# Side-chain variants of a minibinder against a DUF4440 protein

The target was a DUF4440 domain-containing protein from Clostridia, possibly a single domain of the full protein. Its binding site spanned strands, helices and loops, mixing hydrophobic side chains with polar and charged ones. All structures and binding changes described here were computed rather than measured.

Target sequence: MDLLKKHILKLENDLLKPEIRQCEARTSELLADGFTEFCSSGYIYKYVHGQAMDEGTNLEEMDWEITDFKIKQLSNDCVLATYGLIKHNELNQNKKYSLRSSIWKCFEGKWKMIFHQGTMISKS

Starting 94-residue minibinder: MKKWKITKEERKELKRLRKKLAKLIYKYNKEMLSLAAVQLAQQARANKKNPEIVVETAEEFRKVLKGDNPEIEKELEKVLEELKKLYEKVKKRN

A model of the two together, with the target as the first chain:
């Protein structure tokens, strides 16, 4: 099994965890300076370090599943990750699907996400 | 870090509004997994005494969700109107 693929998959799963997303220190370990997201609205979001000073608020757990995870190493220190994301809806069993891409770059031995985009699809 | 002079009543109102904002962001993200929205929810919940950042967070979230969910947009505009009113009151004192 490809150790880099396994590592990047773990980092992607970490960003789905509420305890990481609500914590500035943990988020800054995973998102690079200048992290950019293309939002579904067309807005281009740029991450800014140091915005949250207070931690410890629990987020509701979300039921997401990464599928068809693949990486393509673009350079020694740059990886493209592509995958499907399924959001399960326990109440009516309707699922929401999206296709995701992320670019991860290695900074002094630590992989951080520099880009993310999701495309919502009406069905698989 | 700027210390805002904010009354106990104003801090209570800010807490109510930033929790409403966070709920709207989570409602949006139940259907749309967005790392931007995740960051904005964290920012909204963490800024207990800074109405300026909470207003900025709400305005940025409006840009993130625009066109995606009219129900959430309508509720957000109500929260944003109240947030701006609170911010202007606090700003005049500071």
């Amino acid at each position: 099994m490809d150790l880099l693929k396994k590592h990047i998959l773990k980092l992607e799963n970490d960003l789905l965890k509420p305890e990481i997303r609500q914590c500035e220190a943990r988020t800054s370990e995973l998102l690079a300076d200048g992290f950019t997201e293309f939002c579904s609205s067309g807005y281009i979001y740029k991450y800014v370090h140091g915005q949250a000073m207070d931690e410890g608020t629990n987020l509701e757990e979300m039921d997401w599943e990464i599928t068809d995870f693949k990486i393509k190493q673009l350079s020694n220190d740059c990886v493209l990750a592509t995958y499907g994301l399924i959001k399960h809806n326990e109440l009516n069993q309707n699922k929401k699907y999206s296709l995701r891409s992320s670019i991860w770059k290695c900074f002094e031995g630590k992989w951080k996400m520099i880009f993310h985009q999701g495309t919502m699809i009406s069905k698989s | 870090m700027k210390k805002w002079k904010i009354t106990k009543e104003e801090r209570k109102e800010l807490k109510r509004l930033r929790k409403k904002l966070a709920k709207l962001i989570y409602k949006y993200n139940k259907e749309m997994l967005s790392l931007a929205a995740v960051q904005l929810a964290q920012q909204a919940r963490a800024n207990k005494k800074n109405p300026e950042i909470v207003v900025e967070t709400a305005e940025e979230f409006r840009k993130v969700l625009k066109g995606d969910n009219p129900e959430i947009e309508k509720e957000l505009e109500k929260v944003l109107e109240e947030l701006k009113k609170l911010y202007e009151k606090v700003k005049k004192r500071n």

Each variant was made from the current lead, initially the starting design, and compared with it. Mutations were carried forward only when a variant became the lead.

## Flanking contacts and the second helix

The first variant was E31D/N47S. Binder E31, in helix 1, had rested against target K96, and binder loop residue N47 had hydrogen-bonded to the backbone of target Q51. Introduced into the current lead, the pair produced a predicted loss in binding. No reliable pose emerged. Both shorter side chains may have fallen short of their partners, but their effects could not be separated.

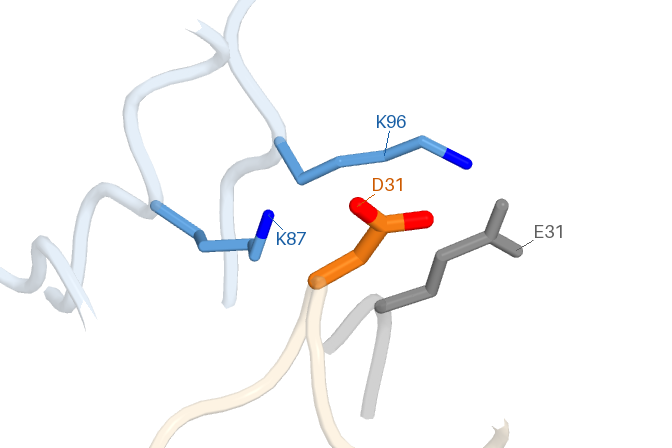
E31D overlaid on the earlier pose near target K87 and K96, with the old side chain gray, the new one orange and target residues blue. Here and below, any dashes link polar atoms that lie close in one sampled model; the discussion ignores those that don't recur across predictions.

E31L changed only the glutamate beside target K96. It was predicted to be unfavorable for binding. The binder's placement was uncertain, but leucine plausibly made a poor neighbor for a positively charged lysine.

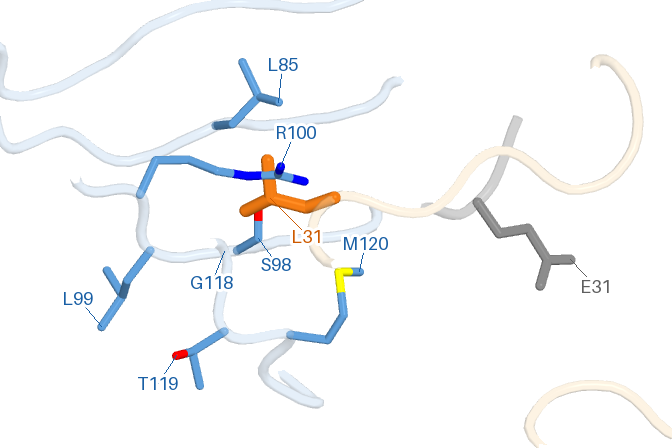
E31L overlaid on the earlier pose, with target L85, R100 and M120.

R45E/L65Y altered a helix 2 arginine that lay against target T57 and a helix 3 leucine that grazed target S41. In the presence of these mutations, modelled binding appeared diminished. The complex had no well-defined arrangement. A new negative charge near target D54 could have been responsible, as could the bulk of tyrosine.

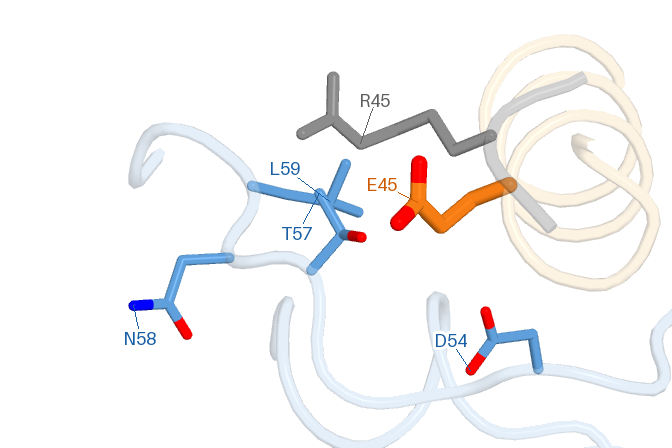
R45E overlaid on the earlier pose, with target D54, T57, N58 and L59.

Next came Q39M/K66L. Binder Q39, in helix 2, had nestled against target L31, Y45 and Y47, while binder loop residue K66 only brushed target S41. Relative to the current lead, predicted affinity was lowered. Both mutations removed polar groups, but without a dependable pose the cause remained open.

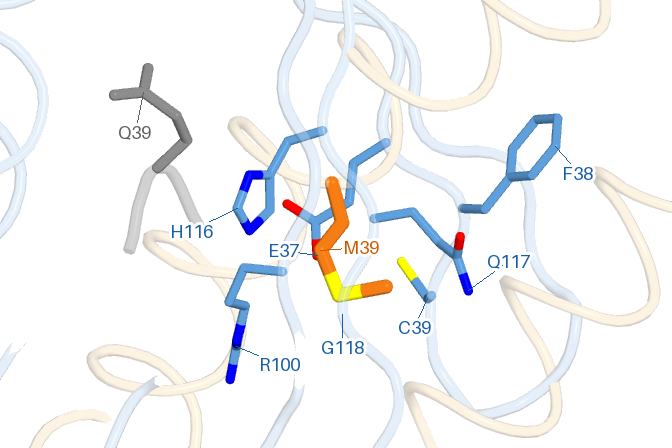
Q39M overlaid on the earlier pose, with target E37, C39, R100 and H116.

## The end of the first helix

N29D changed a helix 1 asparagine that made only glancing contact with target R21 and W64. This variant was predicted to bind far better, and it became the current lead. The new aspartate formed a salt bridge with target R21. Binder Y26 gained contacts with target Q22 and N58, and binder K30 gained a backbone hydrogen bond with target W64, while binder L35 lost contact with target H116. Because aspartate and asparagine are nearly the same size, the gain probably came from placing a negative charge beside the arginine.

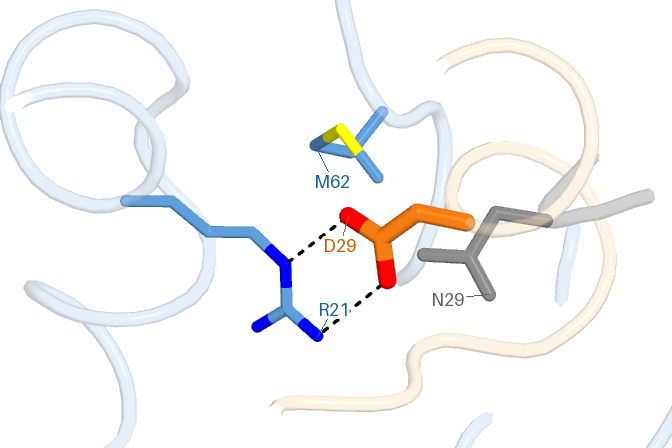
N29D with target R21 and M62.

E31S replaced a glutamate that, in the new lead, formed salt bridges with target K87 and K96. The mutation produced a loss in computed binding. Serine made only a backbone hydrogen bond with target K96, and packing was lost between binder Y26 and target N58 and between binder R45 and target D54. Together with the aspartate and leucine variants, this suggested that the lysines favored both the charge and the reach of glutamate.

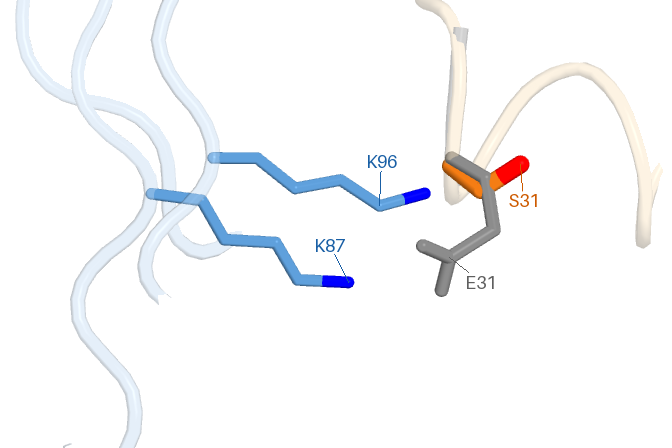
E31S with target K87 and K96.

## The target's strands and neighboring loops

A36N/Q39W changed two helix 2 residues. Binder A36 had sat against target E37 and Y45, with a backbone hydrogen bond to that glutamate. Binder Q39 had hydrogen-bonded to target T27 while touching target L31, Y45 and Y47. The pair was predicted to be strongly unfavorable for binding. No convincing pose was found, perhaps because one or both larger side chains crowded the target's strands.

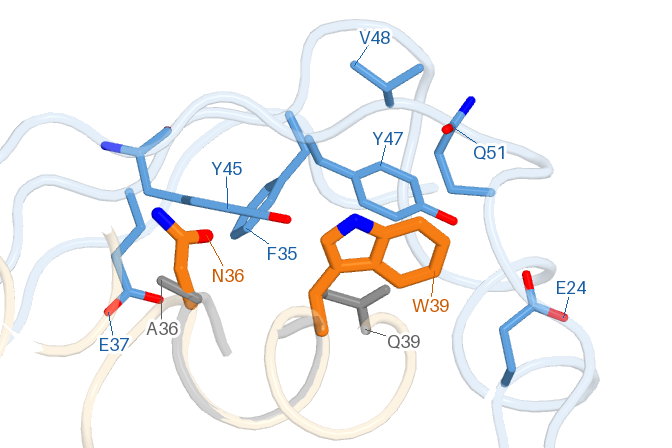
A36N/Q39W overlaid on the earlier pose, with target F35, E37, Y45 and Y47.

D68Q lengthened and neutralized a binder loop residue that hydrogen-bonded to target S40. With this mutation, predicted binding appeared diminished. Glutamine bonded to the backbone of target S40 and lay against target S40 and S41. Binder Y28 lost its own hydrogen bond to target S40, and binder Y26 left target N58. In this background, the new contacts may not have offset those lost.

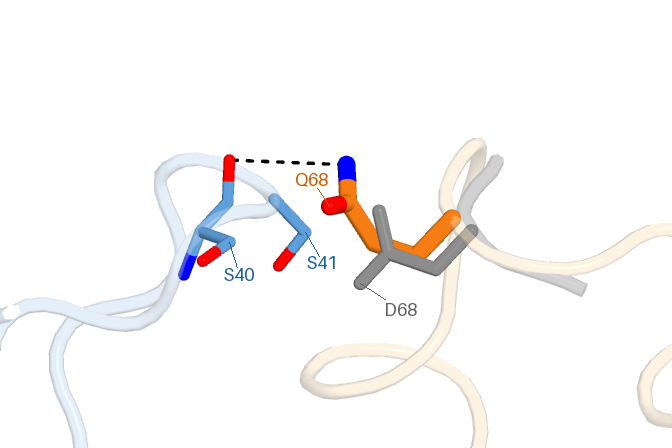
D68Q with target S40 and S41.

Y26R/D29Y replaced the helix 1 tyrosine lying against target Q22 and N58, along with the aspartate paired with target R21. Relative to the current lead, computed affinity was sharply lowered. The pose was unreliable. Losing the salt bridge was a likely contributor, given the result of N29D, although the new arginine's share was unknown.

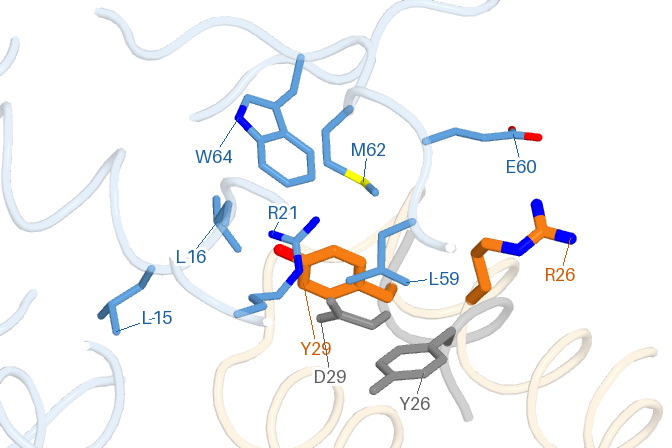
Y26R/D29Y with target R21, L59, E60, M62 and W64.

L33N altered the loop between binder helices 1 and 2, where leucine touched target L16, M62, W64 and L85 and made a backbone hydrogen bond with target R100. This variant was expected to bind about the same, and the lead was unchanged. Asparagine kept the backbone bond, contacted target W64, L85 and R100, and added a hydrogen bond to target R21. That polar contact may have compensated for reduced hydrophobic packing.

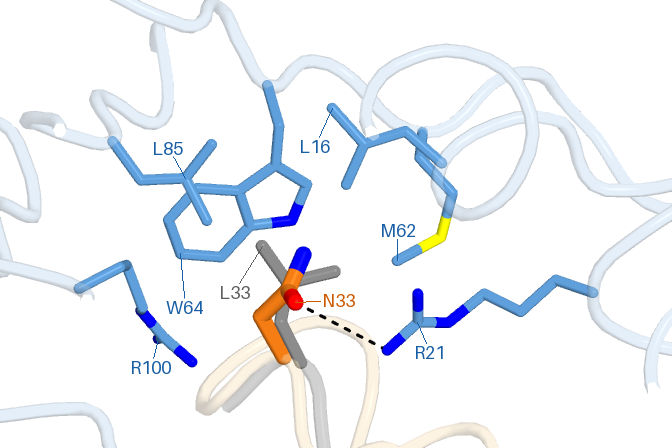
L33N with target L16, R21, M62, W64, L85 and R100.

Y28S/D68H changed a helix 1 residue and a loop residue that both hydrogen-bonded to target S40. Introduced into the current lead, they produced a large predicted loss in binding. Histidine kept a bond to target S40, but serine made no lasting target contact. Binder Y26, K30 and E31 also lost interactions with target N58, W64 and K87, respectively. Removing the tyrosine may have unsettled helix 1, though neither mutation was tested alone.

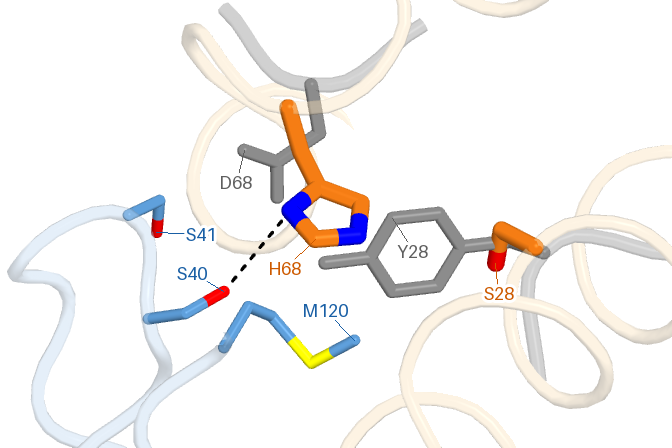
Y28S/D68H with target S40, S41 and M120.

## Along the second helix and around target S40

A36S added a hydroxyl to the alanine seated against target E37 and Y45. It was computed to be highly unfavorable for binding. The binder could not be placed with confidence. Such a large response to one added oxygen suggested a tight space with little tolerance for bulk or polarity.

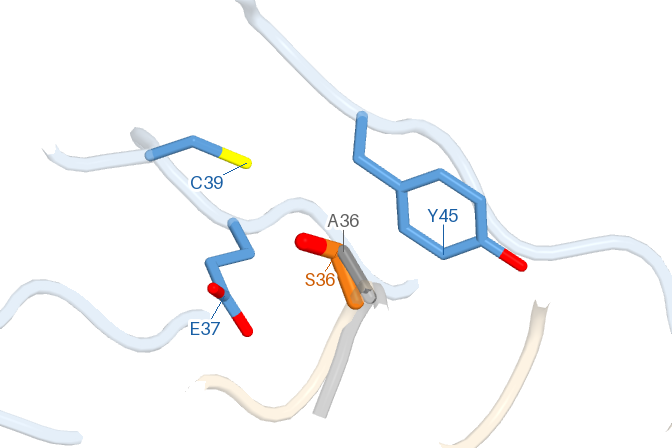
A36S overlaid on the earlier pose, with target E37, C39 and Y45.

Q39V shortened the glutamine that reached target T27 and lay against target L31, Y45 and Y47. In its presence, modelled binding appeared greatly diminished. No settled pose resulted. Valine lacks glutamine's reach and amide and is less suited to a helix. A need for a slender side chain with a polar tip would also fit the methionine and tryptophan variants, though each carried a second mutation.

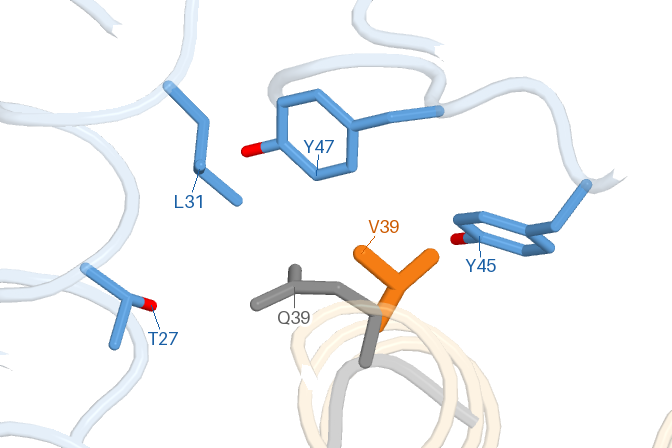
Q39V overlaid on the earlier pose, with target T27, L31, Y45 and Y47.

D29L/A36K replaced the salt-bridge partner of target R21 and the alanine beside target E37 and Y45. Relative to the current lead, predicted affinity was much lower. There was no trustworthy pose to inspect. The missing negative charge, crowding by lysine, or both could have accounted for the result.

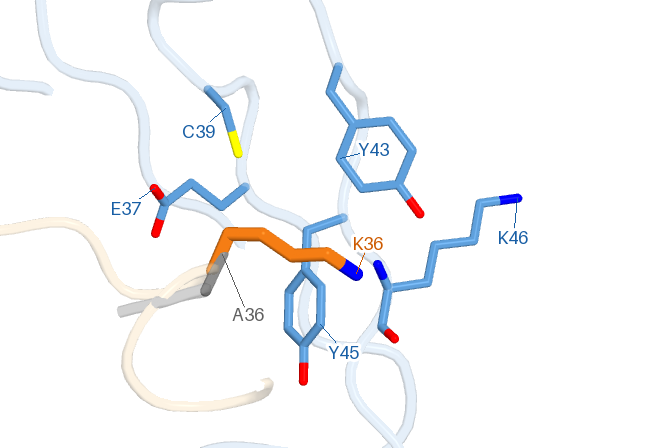
A36K overlaid on the earlier pose, with target E37, C39, Y43 and Y45.

A36N, this time alone, put an amide where alanine met target E37 and Y45. The variant was predicted to bind far worse. Its placement was unresolved, but the result showed that asparagine was costly even without Q39W. As with serine, lack of room was the likely reason.

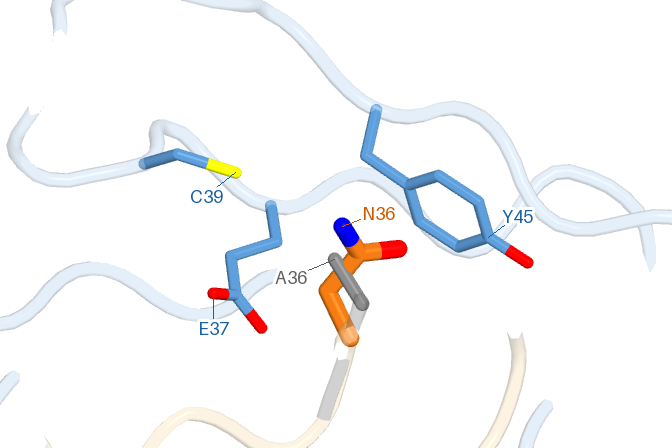
A36N overlaid on the earlier pose, with target E37, C39 and Y45.

R45Y replaced the helix 2 arginine that, in this lead, formed a salt bridge with target D54 and a hydrogen bond with target T57. It produced a large loss in computed binding. No clear binding arrangement emerged. Like the earlier glutamate, tyrosine could not supply the positive charge that this acidic target loop seemed to favor.

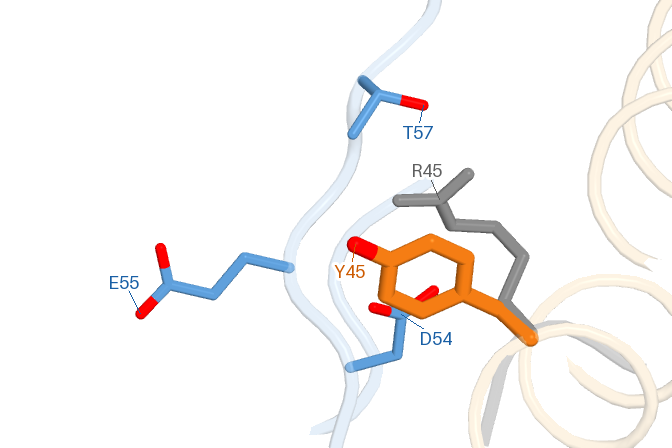
R45Y overlaid on the earlier pose, with target D54, E55 and T57.

Q43R/D68Q changed a helix 2 glutamine that skimmed target Q51 and the loop aspartate bonded to target S40. The pair was predicted to be favorable for binding, and the variant became the current lead. Binder R43 made no persistent target contact, while binder Q68 rested on target S40 and S41. Binder L35 gained contact with target R21, and binder V38 and Q42 with target Q22. Binder Y28 lost its bond to target S40, and binder R45 lost packing against target D54 but kept the salt bridge.

Since D68Q alone had fared worse in the same lead, Q43R made the difference, at least alongside that mutation. Direct contacts did not explain why, although helix 2 may have settled differently.

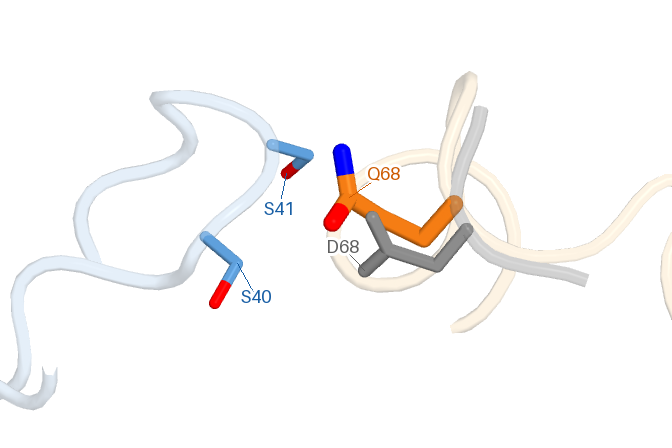
D68Q in the Q43R/D68Q variant, with target S40 and S41.

## The whole interface

The best design overall was N29D/Q43R/D68Q. It had a confidently modelled interface and was predicted to bind far better than the start.

Final sequence: MKKWKITKEERKELKRLRKKLAKLIYKYDKEMLSLAAVQLAQRARANKKNPEIVVETAEEFRKVLKGQNPEIEKELEKVLEELKKLYEKVKKRN

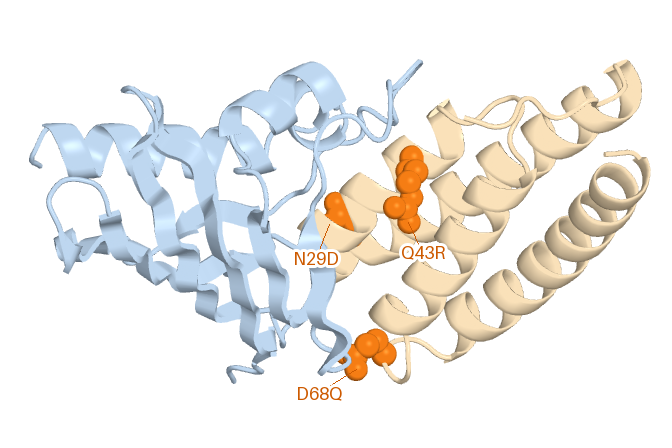
The final complex, with the target pale blue, the binder pale orange and side chains that differ from the start as orange spheres.

The predictions favored a closely fitted center flanked by complementary charges. At the center, binder residues 32 to 36 hydrogen-bonded with target R100 and E37, largely through backbone interactions. Binder L35 lay against target L15, F35 and M113, and binder E60, K63 and V64 covered target Y43, though these positions were not varied. Against the target's strands, the predictions favored a small alanine at binder position 36 and glutamine at 39. Around them, they favored aspartate at 29 for target R21, glutamate at 31 for target K96, and arginine at 45 for target D54.

Binder position 33 accepted either leucine or asparagine, and glutamine at 68 was favored only together with arginine at 43. The binder's tyrosines at 26 and 28 seemed worth keeping, on the evidence of paired mutations alone. The predictions argued against enlarging position 36, replacing the amide at 39 with a hydrophobic group, and removing the charges at 29, 31 or 45.